# Side chains at a nanobody interface with a GATA-type domain protein

A tryptophan stands out on one face of this bacterial GATA-type domain-containing protein, in a largely helical site that mixes hydrophobic, acidic and basic side chains. The binder designed against it is a nanobody.

Target sequence: MGHNDHMEDDGFNDFLQEVLNGESLEKATEGITKLVIDKGVNSLSEKQRYVFKRDVLDVYTIDGCTRCESPVPWSEMYAATDNGGLCNYCWHMSEKIKHE

Starting nanobody: EVQLVESGGGLVQPGGSLRLSCAASGFTSGIIYMSWVRQAPGKGLEWVADIFQDGSPLYYVDSVKGRFTISRDNAKKSLYLQMNSLRAEDTAVYYCARLRITPNGEIYFVHRGQGTLVTVSS

Predicted starting complex, target first:
Amino acid sequence: MGHNDHMEDDGFNDFLQEVLNGESLEKATEGITKLVIDKGVNSLSEKQRYVFKRDVLDVYTIDGCTRCESPVPWSEMYAATDNGGLCNYCWHMSEKIKHE
Amino acid sequence: EVQLVESGGGLVQPGGSLRLSCAASGFTSGIIYMSWVRQAPGKGLEWVADIFQDGSPLYYVDSVKGRFTISRDNAKKSLYLQMNSLRAEDTAVYYCARLRITPNGEIYFVHRGQGTLVTVSS
């Protein structure tokens, strides 16, 4: 049926909500982000998609952990952009080394 | 390490079609979006199209809108560019890439392939 069904629970909308809750986005960027949560990236105009990529995706996501290169789940993504690009495991290992 | 390998370029007459492919290896589900960029002979890089992880196109440069279609197959870790109604000005080396845009508009390549040449000529 719809192949997107397996992606619905990946946490992307929750991640976007974390960005909305934690950041003071410009009005246009905030509106675009809310529209993505409501209707998906496919609902955006070309200009809105460019803004979303530049001001949301490139600012608040990473493609993989900077230490182990493993994918970072959306549930960890917002924190990862503040901790130097680390997944939860590598962040924990980094903190453990500092305190030993 | 991420490796990107483009293929599908060649010589084609104006009005013709080509389909470019890009196979990604060494990097799995972490690539949030992918791009096609091109470089015409003696020119700088031009950003052609982007696609989000869910298959939604994010961007097309105006000169290719309605003629080119970006797509991806996440299971195959592959990126595609279907190019229809080709024109002489589409002649370029085409690269698949992962790039980032800073808030002030600067573009940086995170990963880029070796490129595949497309020549549109009579």
């Amino acid at each position: 049926m719809g192949h997107n069904d397996h992606m619905e629970d990946d946490g992307f909308n929750d991640f976007l909500q974390e960005v909305l809750n934690g950041e003071s986005l410009e009005k246009a960027t905030e509106g675009i982000t809310k529209l993505v949560i409501d209707k998906g990236v496919n609902s955006l105009s070309e200009k809105q998609r460019y803004v979303f990529k530049r001001d949301v995706l490139d600012v608040y996501t990473i493609d993989g952990c900077t230490r182990c290169e493993s994918p970072v789940p959306w549930s960890e993504m917002y924190a990862a952009t503040d901790n130097g690009g680390l997944c939860n495991y590598c962040w924990h290992m980094s903190e453990k080394i500092k305190h030993e | 390490e991420v490796q990107l390998v483009e293929s599908g370029g060649g010589l084609v007459q104006p009005g013709g079609s080509l389909r470019l492919s890009c196979a990604a290896s060494g990097f799995t589900s972490g690539i949030i979006y992918m791009s096609w960029v091109r470089q015409a002979p003696g020119k700088g890089l031009e950003w052609v199209a982007d696609i989000f992880q869910d298959g939604s196109p994010l961007y097309y440069v105006d000169s290719v809108k309605g003629r080119f279609t970006i797509s991806r197959d996440n299971a195959k870790k592959s990126l595609y560019l279907q190019m229809n109604s080709l024109r002489a000005e589409d002649t370029a080396v085409y690269y698949c890439a992962r790039l980032r845009i800073t808030p002030n508009g600067e573009i940086y390549f995170v990963h880029r392939g070796q490129g595949t040449l497309v020549t549109v000529s009579s």

All structures and effects on binding here come from computation, not experiment. Each mutant is compared with its parent, the best design so far. Swaps are always in the binder, and numbering runs sequentially along each chain, not by an antibody scheme.

## Around target K53 and D58

What happens with G30H in CDR1 and I101A in CDR3?

Prediction: A large loss is predicted, and the parent stays. G30 has no stable contact, whereas I101 rests against target Y50 and R54. Alanine probably gives up that packing, but the mutant cannot be placed reliably, and either swap could be responsible.

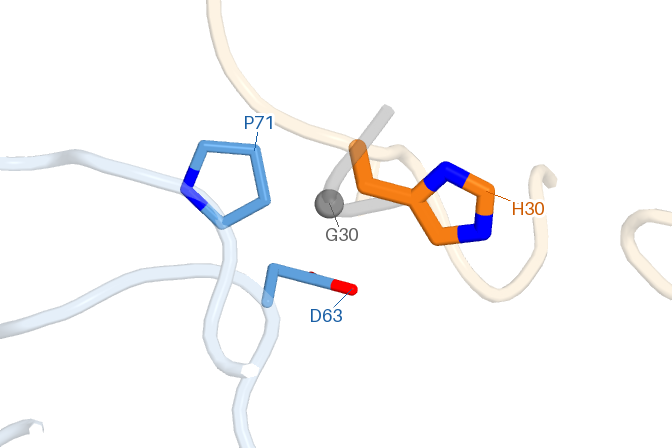
G30H near target D63 and P71, with the old side chain gray, the new one orange and target residues blue. Dashes in these pictures mark polar contacts in a single prediction; the description keeps to bonds found in a majority of the models.

How does Y33V in CDR1 fare with L58I in CDR2?

Prediction: The pair is computed to be strongly unfavorable and is dropped. Both original residues touch target K53, and Y33 also meets target L57 and hydrogen-bonds to target D58. Valine cannot make that bond, though no dependable model shows what replaces it.

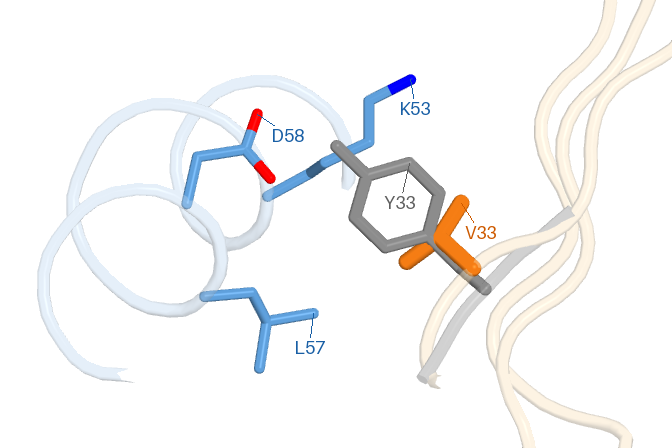
Y33V, overlaid on the parent's pose, with target K53, L57 and D58.

## The helix bearing target R49, K53 and R54

What follows from P57Y in CDR2 and G105D in CDR3?

Prediction: This mutant is predicted to bind far better and becomes the parent. Binder Y57 keeps the backbone hydrogen bond to target R49 and adds packing against target E46 and R49. Where glycine had no lasting partner, D105 hydrogen-bonds to target Y50 and forms a salt bridge with target R54. Either addition may outweigh binder L58's lost contact with target K53.

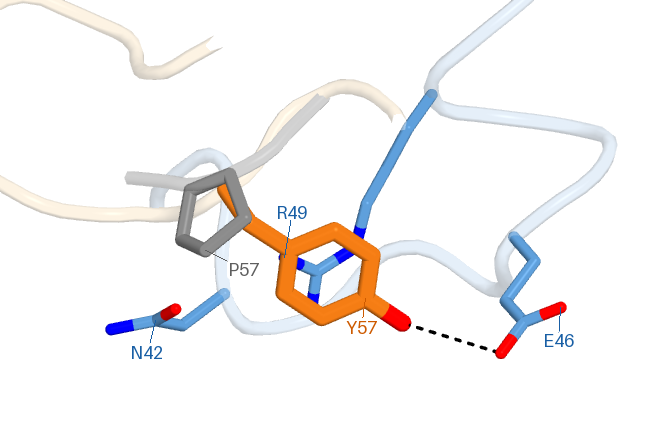
P57Y beside target N42, E46 and R49.

What do I32V in CDR1 and Y57D do together?

Prediction: They are expected to reduce affinity sharply, so neither is kept. The shorter V32 reaches target W74 but no longer target T61. Binder D57 trades the ring's packing for a salt bridge with target R49, apparently too little compensation.

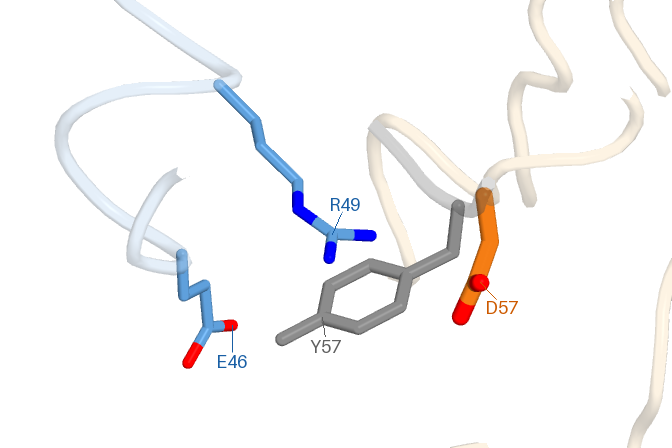
Y57D with target E46 and R49.

How does the interface respond to Y33E with Y57L?

Prediction: The pair is predicted to be beneficial and is carried forward. E33 forms a salt bridge with target K53, though it loses tyrosine's contact with target L57 and sits near the like-charged target D58. Binder L57 retains only the backbone bond to target R49. Pairing with the lysine plausibly drives the gain, but neither swap is tested alone.

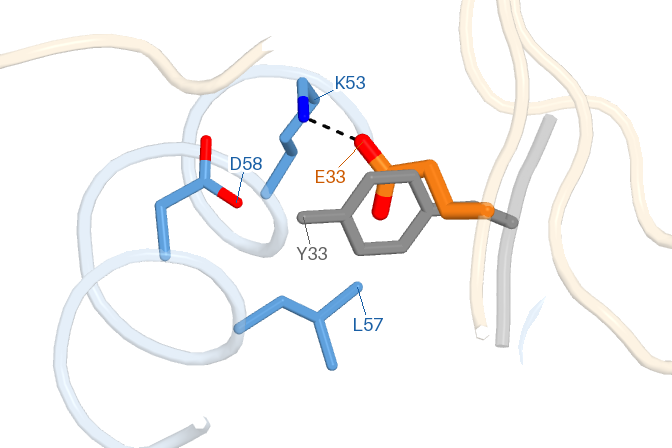
Y33E among target K53, L57 and D58.

What comes of E33D together with R98K in CDR3?

Prediction: These swaps are expected to enhance affinity, and both enter the parent. D33 holds the bridge to target K53 with a shorter side chain. K98 gives up arginine's bridge to target D58, but keeps the one to target D63 and packs there. Binder D105 also settles against target Y50. The smaller charged groups may fit this crowded region better.

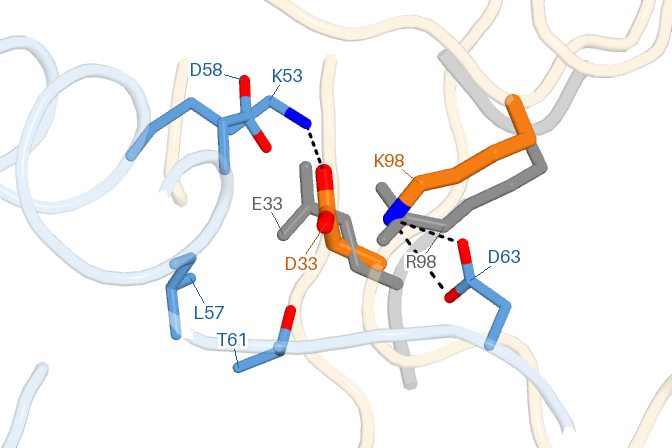
R98K and E33D with target K53, L57, D58, T61 and D63.

## Target W74, Y50 and their neighbors

What if D33E is combined with Q53L in CDR2?

Prediction: The mutant is predicted to bind far worse and is set aside. E33 still bridges to target K53, but L53 loses glutamine's packing against target W74, and binder E1 loses its backbone bond to target E69. These losses may add to a cost from the longer acid.

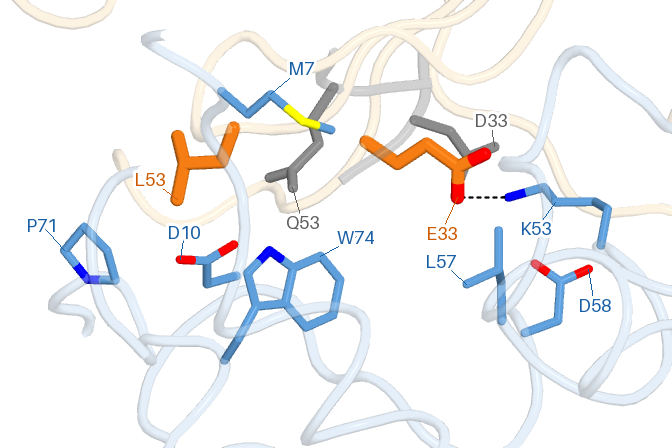
D33E and Q53L with target residues including K53, D58 and W74.

How do I32M and I101H compare with the isoleucines?

Prediction: Together they are computed to be unfavorable, and the isoleucines stay. M32 keeps target W74 but loses target T61 and a backbone bond to target D63. H101 adds a hydrogen bond to target D58 while leaving target Y50. Isoleucine's branched shape may suit these surfaces better.

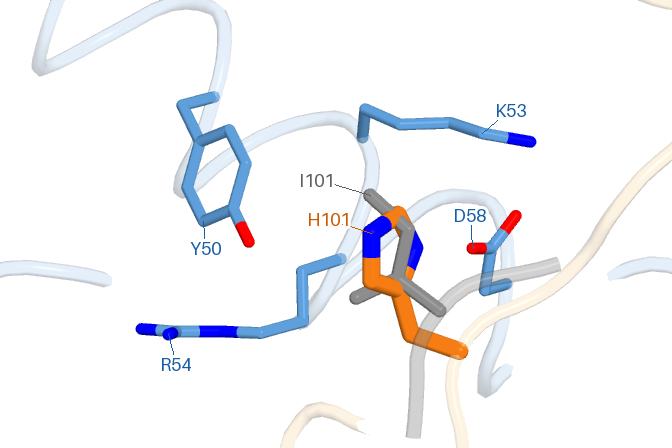
I101H beside target Y50, K53, R54 and D58.

What is the effect of Q53F with I101F?

Prediction: The result is a predicted loss, leaving the parent unchanged. F101 keeps isoleucine's partners, but F53 does not hold target W74. Binder D50 also loses its salt bridge with target K53, so the cost may lie partly beyond the swapped positions.

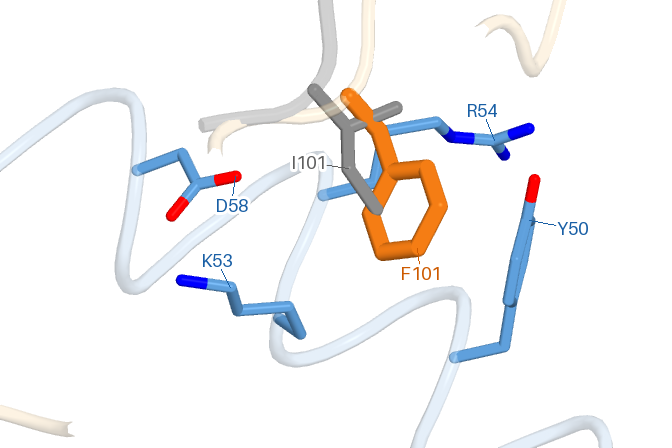
I101F with target Y50, K53, R54 and D58.

## Along target R49 to D63

Where do I32P and D33L take the design?

Prediction: They are predicted to be strongly deleterious and are discarded. No reliable pose emerges. Proline may distort the backbone where I32 bonds to target D63, and leucine cannot replace D33's charge pairing with target K53.

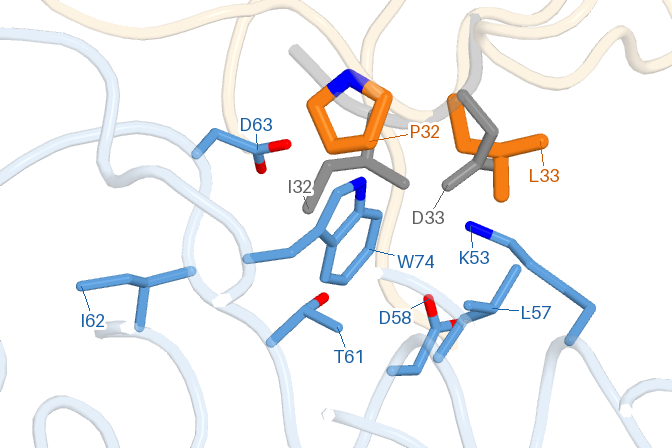
I32P and D33L, overlaid on the parent's pose, near target K53, T61, D63 and W74.

What about L57I with L99G in CDR3?

Prediction: This pair is predicted to be neutral, and the parent is retained. Binder positions 57 and 99 still hydrogen-bond to target R49 and K53, respectively. Both use their backbones, which probably explains the tolerance.

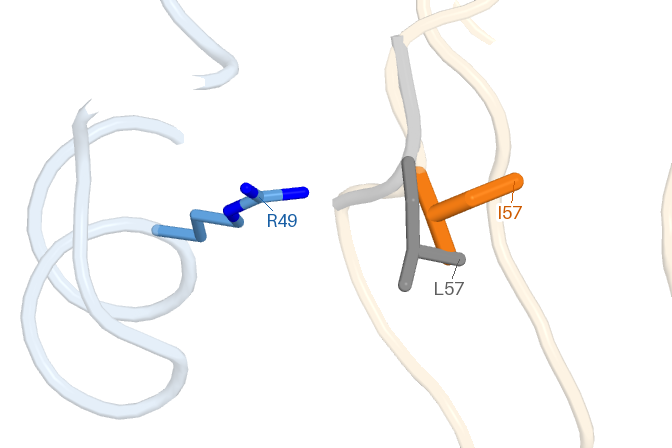
L57I beside target R49.

How does I31Q in CDR1 combine with R100K in CDR3?

Prediction: Affinity is expected to stay about the same, and neither swap is adopted. Q31 packs against target D63, which I31 only grazes. K100 preserves hydrogen bonds to the backbone of target D58 and T61 but lacks arginine's bridge to target D63. Gain and loss may cancel.

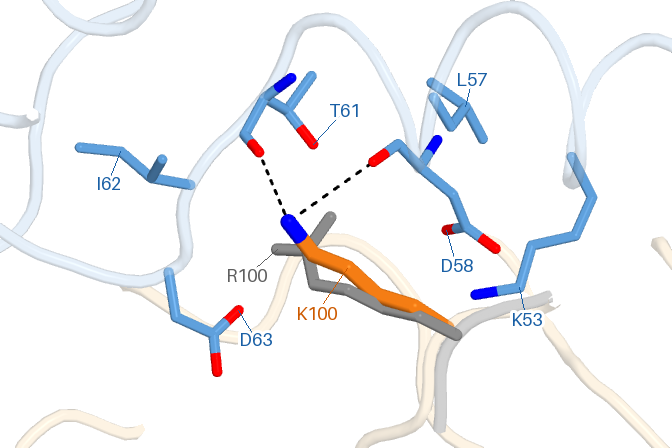
R100K with target residues including D58, T61 and D63.

## The hydrophobic patch around target F12

What results from F52M and Q53F, both in CDR2?

Prediction: Computed binding is essentially unchanged, so the parent stands. Binder F52 lies against target F12, V41, L57 and W74. Methionine keeps most of these, exchanging target W74 for target F52, while F53 now covers target F12 and W74. The neighbors appear to share the patch.

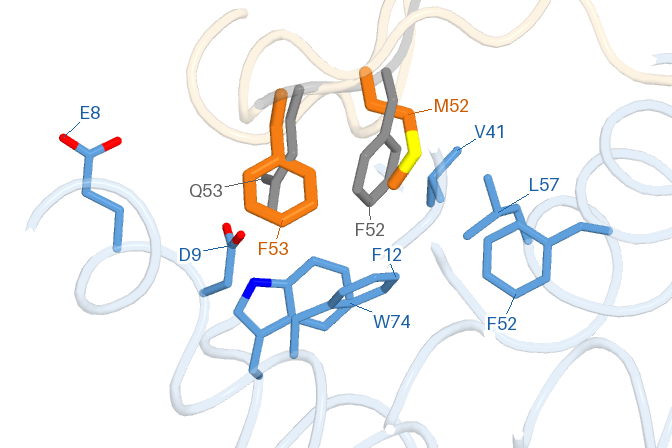
F52M and Q53F amid target F12, V41, F52, L57 and W74.

And what if F52M accompanies I101F?

Prediction: This combination is computed to be highly unfavorable and is not kept. It yields no trustworthy pose, so contacts cannot explain the result. Methionine may need F53 beside it, or the bulkier F101 may interfere near target Y50.

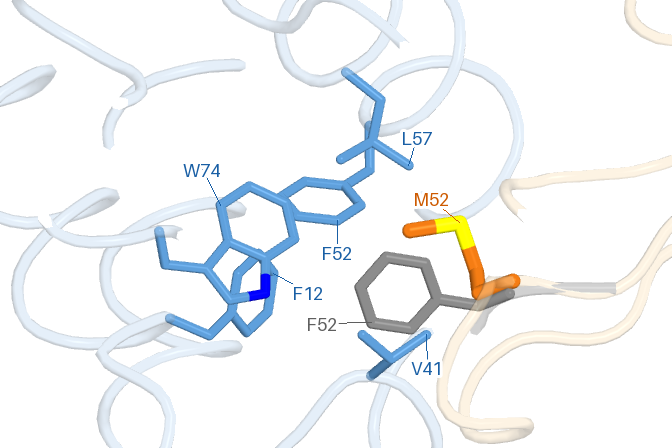
F52M, overlaid on the parent's pose, with target F12, V41, F52, L57 and W74.

How do G30R and F52S fare?

Prediction: Much weaker binding is predicted, and the parent remains. The mutant's placement is uncertain. Serine is probably too small and polar for the patch, and arginine may crowd target I62, D63 and P71, which G30 just brushes.

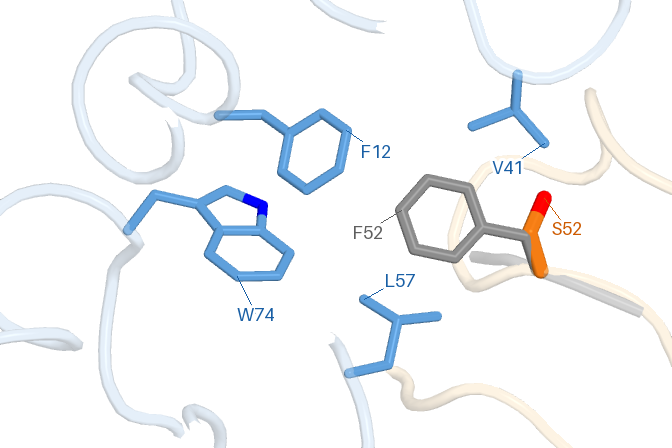
F52S, overlaid on the parent's pose, facing target F12, V41, L57 and W74.

What does D50W in CDR2 do alongside F52L?

Prediction: The swaps are expected to reduce affinity and are left behind. W50 packs against target R49, K53 and L57 but forfeits aspartate's salt bridge with the lysine. L52 only skims target F12 and L57. Added bulk seemingly fails to repay the lost charge pairing and aromatic packing.

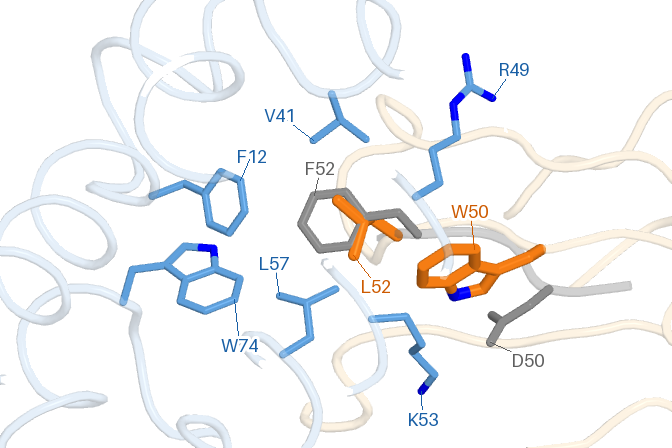
F52L and D50W with target F12, V41, R49, K53, L57 and W74.

## The charged contacts of CDR3

What happens with R100Q and D105F?

Prediction: The pair brings a large predicted loss and is rejected. The nanobody adopts a different pose. Q100 leaves target D58, T61 and D63 and scarcely reaches target E46. F105 abandons target Y50 and R54 for target V41, R49, F52, K53 and L57. The original charges may help orient the loop.

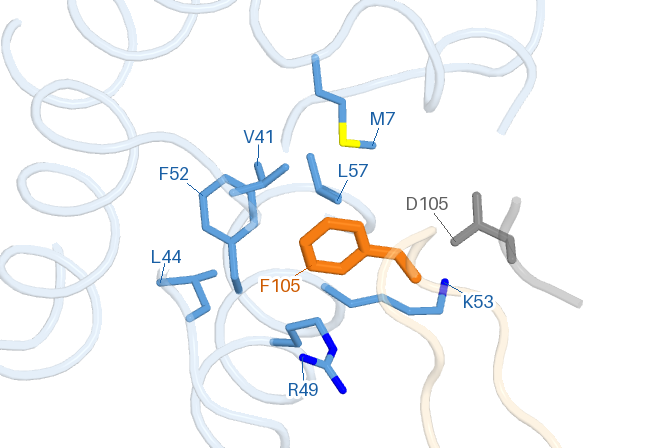
D105F, with the parent overlaid on the new pose, near target V41, R49, F52, K53 and L57.

## The whole interface

The best design carries Y33D, P57L, R98K and G105D, and is predicted to bind far better than the start, with a confidently modelled interface.

Final nanobody: EVQLVESGGGLVQPGGSLRLSCAASGFTSGIIDMSWVRQAPGKGLEWVADIFQDGSLLYYVDSVKGRFTISRDNAKKSLYLQMNSLRAEDTAVYYCAKLRITPNDEIYFVHRGQGTLVTVSS

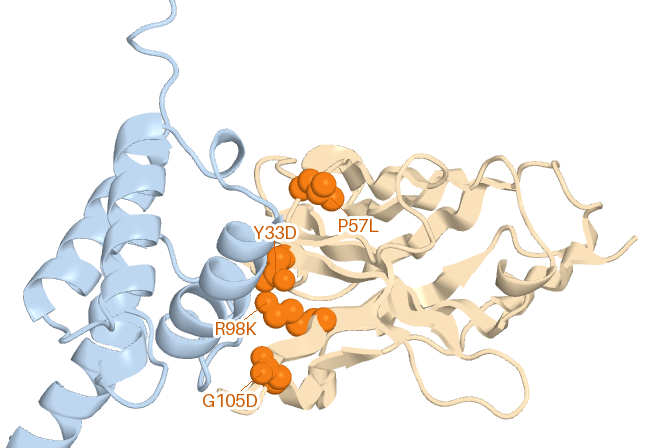
The final complex, with the target pale blue, the binder pale orange and side chains that differ from the start as orange spheres.

Because swaps come in pairs, preferences at single positions are inferences. The predictions favor acids at binder positions 33 (preferably aspartate) and 50 facing target K53, and aspartate at 105 facing target Y50 and R54. They also favor lysine at binder 98 and arginine or lysine at 100, along target D58 to D63.

For packing, they favor binder I32 against target T61 and W74, binder I101 against target Y50 and R54, and binder F52 with Q53 over the hydrophobic patch, where M52 with F53 does about as well. Binder positions 57 and 99 bond through their backbones and allow some variety, although an acid at 57 appears in a large predicted loss. The models argue against shrinking the hydrophobic anchors, uncovering target W74, placing proline at binder 32, or trading paired charges for hydrophobic bulk.